The binder in this run covered a surface of the DUF1364 domain-containing protein from Ralstonia mannitolilytica made of a long helix, the C-terminal tail that follows it, and nearby loops. All the structures and binding effects described here were computed, and none was measured.

Target sequence: MTYRDRKLLSVIHELPCMNCGIHGMTQAAHRNEGKGMGIKTSDALVAALCVDCHRELDSGKNWLREERRDFWNRMYVKTMQQLIERGLIEVAK

Starting binder, 87 residues: MSEENIMELRIRIAGMEGYISIEVPDSAEDEEDLAELVDQLDEETLEALFEVFGLDTEEGEYVESKKVLAQVLKLFVKKQKELEEEQ

The binder initially laid its third helix along the target's helix and paired its backbone with the target's tail. Every mutation below was made in the binder, on the best design so far, called the reference.

## Variant 1

V52W, E64K and V68H were predicted to impair binding severely. No reliable complex emerged. Binder Val68 had rested against target Asn73 and Tyr76, where histidine may have been too bulky. Lys64 would have traded a like-charge neighbour, target Asp70, for another, target Arg69.

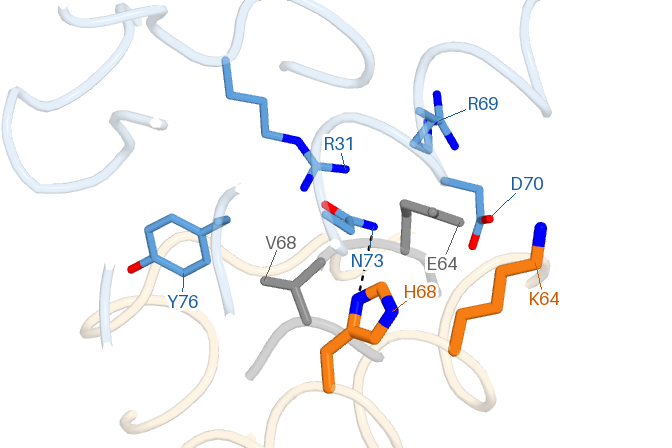
V68H and E64K near target Arg69, Asp70, Asn73 and Tyr76, with old side chains gray, new ones orange and target residues blue. Dashes in these pictures mark polar contacts in a single prediction; the text follows the consensus of the predictions, so the two can differ.

## Variant 2

With I11D and F53H, predicted affinity was far lower, and the binder's placement was uncertain. Binder Phe53 had leaned on target Met80, a greasy partner probably less suited to polar histidine. Asp11 might also have weakened the binder's strand.

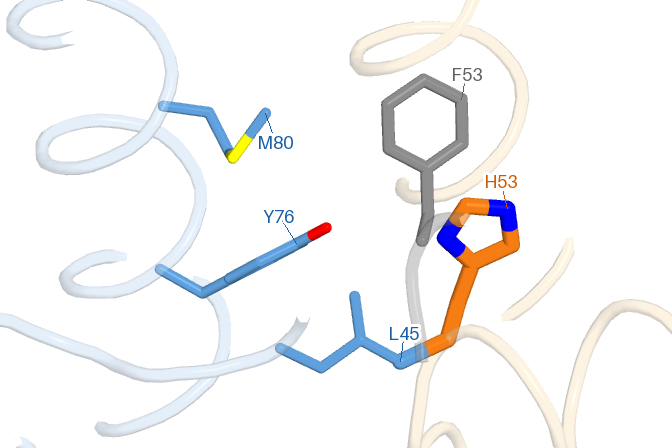
F53H beside target Leu45, Tyr76 and Met80.

## Variant 3

A14P and D56P came out ahead in the prediction. Lacking an amide hydrogen, binder Pro14 gave up the backbone pairing with target Leu88, but its carbonyl hydrogen-bonded to target Ser42 and its ring met target Ile89. Binder Pro56 settled against target Arg31. Both prolines may have stiffened their loops, and this variant became the reference.

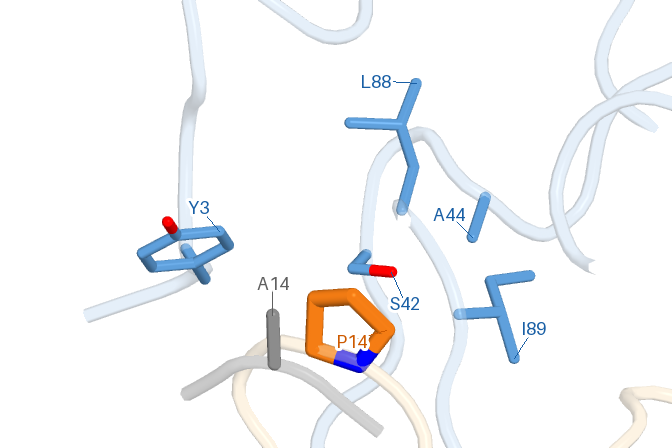
A14P near target Ser42, Leu88 and Ile89, with the old binder laid onto the new pose.

## Variant 4

The predicted effect of L75P and Q80K was strongly negative, with no dependable pose. Binder Leu75 had covered target Met80, Gln81 and Ile84, while binder Gln80 touched target Val91. A proline in the middle of the binding helix was the likelier culprit.

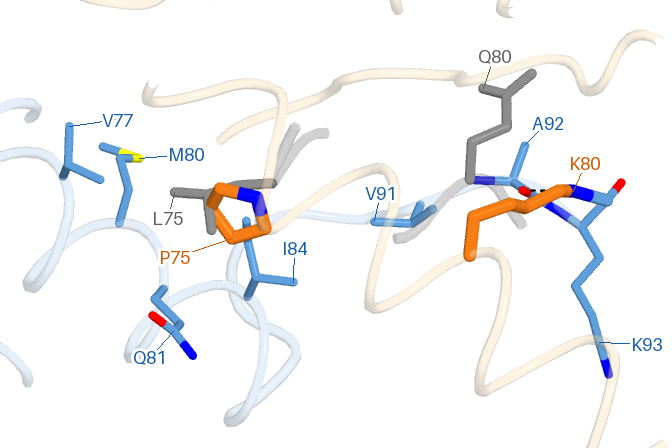
L75P and Q80K facing target Met80, Gln81, Ile84 and Val91.

## Variant 5

V68A and K79R came out behind in the prediction. Binder Ala68 only grazed the target where valine had fitted against target Asn73 and Tyr76, and the binder shifted. Arg79 kept lysine's contacts with target Ile84 and Val91, so the smaller residue 68 seemed the more probable cause.

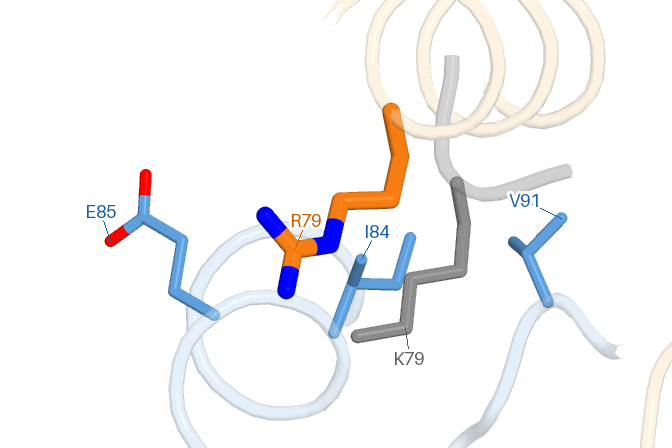
K79R beside target Ile84, Glu85 and Val91.

## Variant 6

E51V, L55F and L75A were together predicted to be deleterious. Binder Phe55 gained contact with target Tyr76, but Ala75 gave up most of leucine's reach across the target helix, and Val51 added little. The pose moved too, making blame hard to assign.

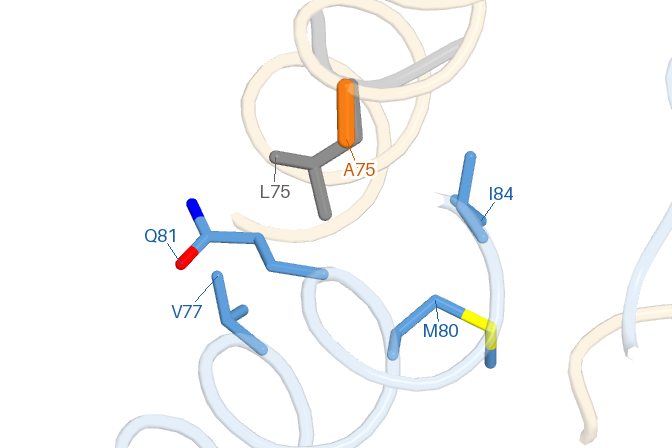
L75A opposite target Met80, Gln81 and Ile84.

## Variant 7

Predicted affinity was lower with I13L and K79M. Binder residue 13 switched from target Leu45 to Ile89, while Met79 still lay on target Ile84 and Val91. These contacts did not explain the loss, although methionine removed a positive charge near target Glu85.

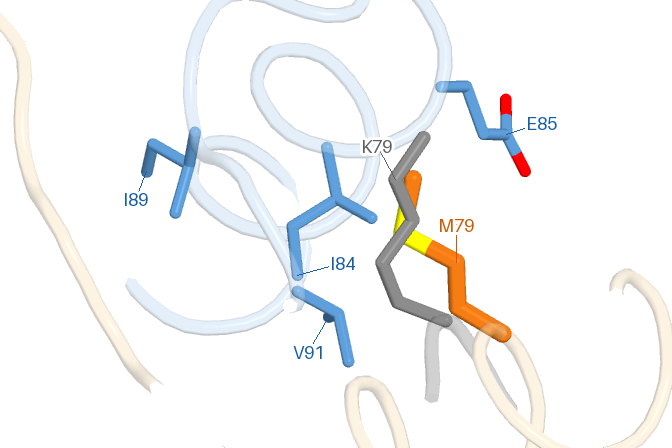
K79M near target Ile84, Glu85 and Val91.

## Variant 8

M16I, F53I and F76Y fell far behind in the prediction. The complex could not be modelled with confidence. Binder Phe76 had sat on target Ile84 and Ile89, a nonpolar patch that may not have accommodated tyrosine's hydroxyl. The ring that binder residue 53 had offered target Met80 was also gone.

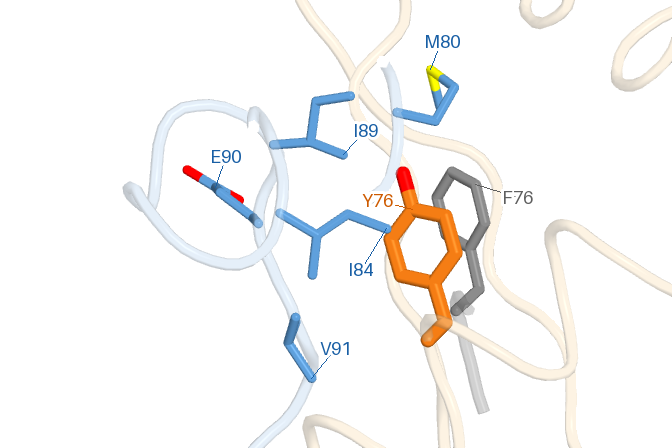
F76Y among target Ile84, Ile89 and Val91.

## Variant 9

E8D, V52A and V68T were predicted to impair binding. Binder Thr68 hydrogen-bonded to target Asn73 and stayed against target Tyr76, but the pose shifted and binder Ile13 left target Leu45. Asp8 and Ala52 scarcely met the target, so they may have acted through the binder's fold.

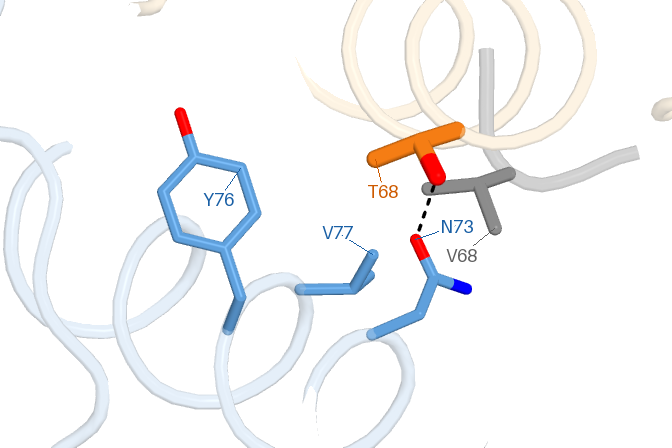
V68T beside target Asn73, Tyr76 and Val77.

## Variant 10

For R10V, F53V and Q71E, the predicted effect was negative. Binder Val10 kept the backbone pairing with target Ala92 but lost target Lys93, and Glu71 stayed on target Val77. Binder Val53 no longer reached target Met80, perhaps contributing to the shift in pose.

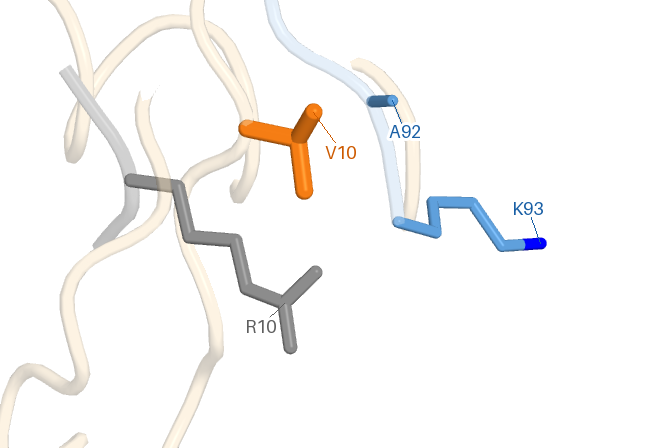
R10V next to target Ala92 and Lys93.

## Variant 11

P14I, E51R and E61Y were predicted to be roughly neutral. Binder Ile14 restored backbone pairing with target Leu88 and nestled against target Lys7 and Leu8. However, Tyr61 forfeited the salt bridge to target Arg69, and binder Phe53 left the target helix as the pose moved. Gains and losses apparently cancelled, and the reference stayed.

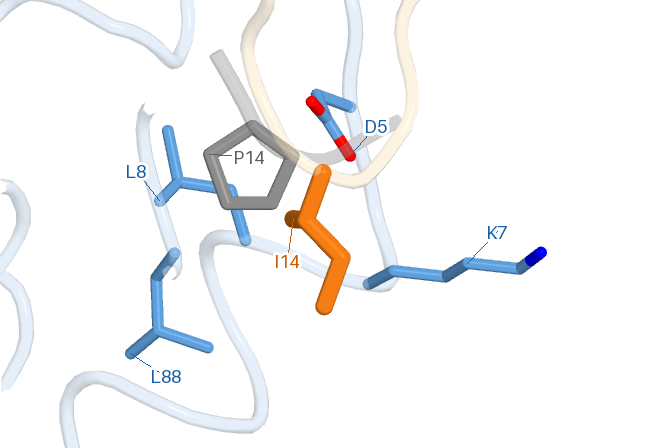
P14I near target Lys7, Leu8 and Leu88, with the old binder laid onto the new pose.

## Variant 12

G15I, E51K and K79L gave much lower predicted affinity and no trustworthy pose. Binder Gly15 had made no lasting target contact, but its loop may have needed glycine's flexibility. Leu79 also replaced the long, charged side chain lying across target Ile84 and Val91.

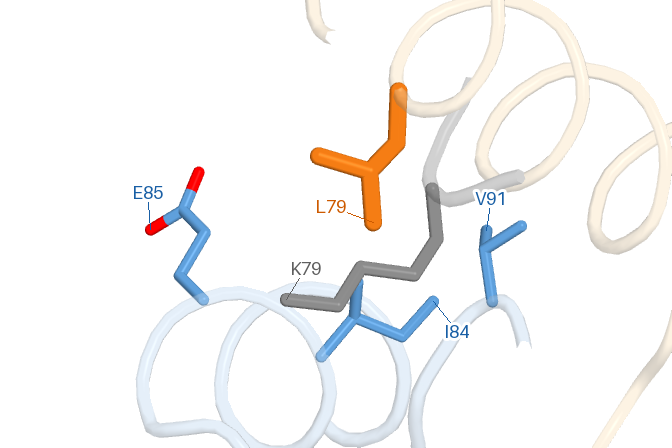
K79L facing target Ile84, Glu85 and Val91.

## Variant 13

Q71R, L75S and F76I were predicted to be highly deleterious. Binder Arg71 remained on target Val77. Ser75 hydrogen-bonded to target Gln81 but abandoned target Met80 and Ile84, while Ile76 exchanged target Ile89 for Val91. Shrinking two adjacent hydrophobic residues probably hollowed out the interface.

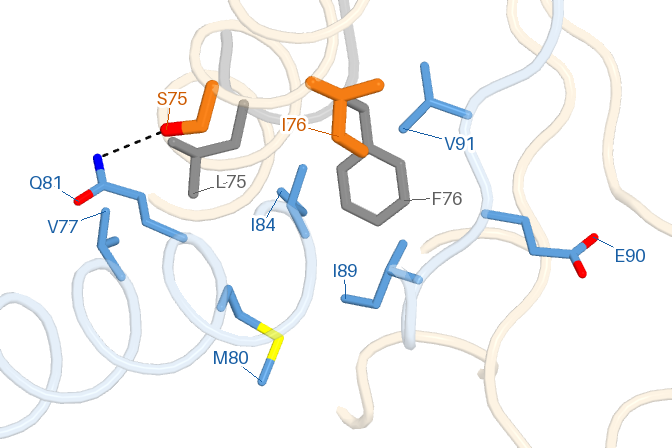
F76I and L75S against target Met80, Gln81, Ile84, Ile89 and Val91.

## Variant 14

R10E, I13L and Q80K were predicted to improve binding. Binder Glu10 retained only the backbone pairing with target Ala92, though it removed a positive charge near target Lys93. Leu13 moved onto target Ile89, Lys80 merely brushed the target's tail, and binder Arg12 gained a salt bridge to target Glu90. All three were carried forward, suggesting that the earlier failures containing I13L or Q80K depended on their companions.

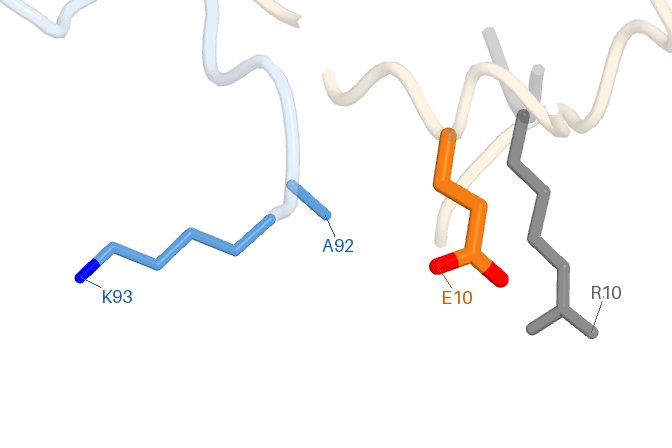
R10E beside target Ala92 and Lys93.

## Variant 15

Predicted affinity was higher with E51R, L75A and E84R, giving a new reference. Binder Arg51 hydrogen-bonded to the backbone of target Met1, Ala75 touched only target Gln81, and Arg84 made no lasting contact. In the shifted pose, binder residues 13 to 15 engaged target Tyr3, Asp5 and Lys7. That new grip may have outweighed the packing lost at position 75, but no mutation could be credited alone.

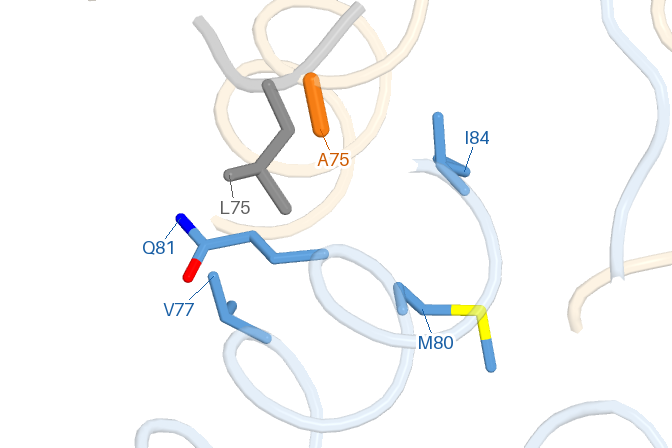
L75A opposite target Met80, Gln81 and Ile84.

## Variant 16

L13A, Q71K and F76W had a large negative predicted effect, leaving no convincing complex. Alanine probably could not span target Tyr3 and Ile89 as binder Leu13 had. Tryptophan may have crowded the patch of target Ile84, Ile89 and Val91 that held binder Phe76.

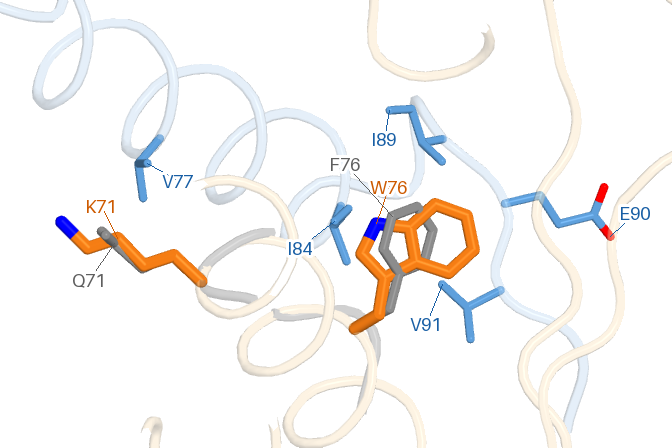
F76W and Q71K near target Val77, Ile84, Ile89 and Val91, with the variant laid onto the earlier design's pose.

## The best design

Variant 15 was best overall, with a confidently modelled interface and much higher predicted affinity than the start. It carried R10E, I13L, A14P, E51R, D56P, L75A, Q80K and E84R.

Final sequence: MSEENIMELEIRLPGMEGYISIEVPDSAEDEEDLAELVDQLDEETLEALFRVFGLPTEEGEYVESKKVLAQVLKAFVKKKKELREEQ

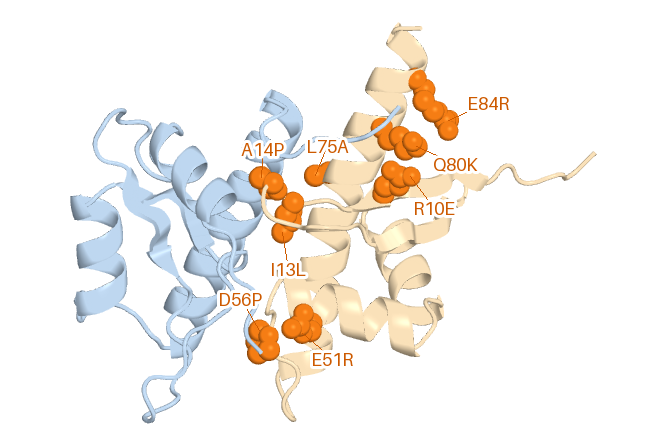
The final complex, with the target pale blue, the binder pale orange and the side chains that differ from the start as orange spheres.

## What the target wants

The predictions favored hydrophobic cover along the target's helix and tail: binder Phe76 on target Ile84, Ile89 and Val91, binder Phe53 and Val72 on target Met80, and binder Val68 against target Asn73 and Tyr76. At the edge, they favored binder Gln71 on target Val77 and Lys79 across target Ile84, where it finally hydrogen-bonded to the backbone of target Glu85. Every variant altering binder position 53, 68, 71, 76 or 79 came out behind, though always with other mutations present.

The best models also held the target's N-terminal segment, using binder Leu13, Pro14, Gly15 and Arg51, and placed binder Pro56 against target Arg31. Binder position 75 could be leucine or, in the right background, alanine. The predictions argued against proline within the binding helix, larger or more polar rings on the hydrophobic patches, and trimming neighbouring hydrophobic side chains together.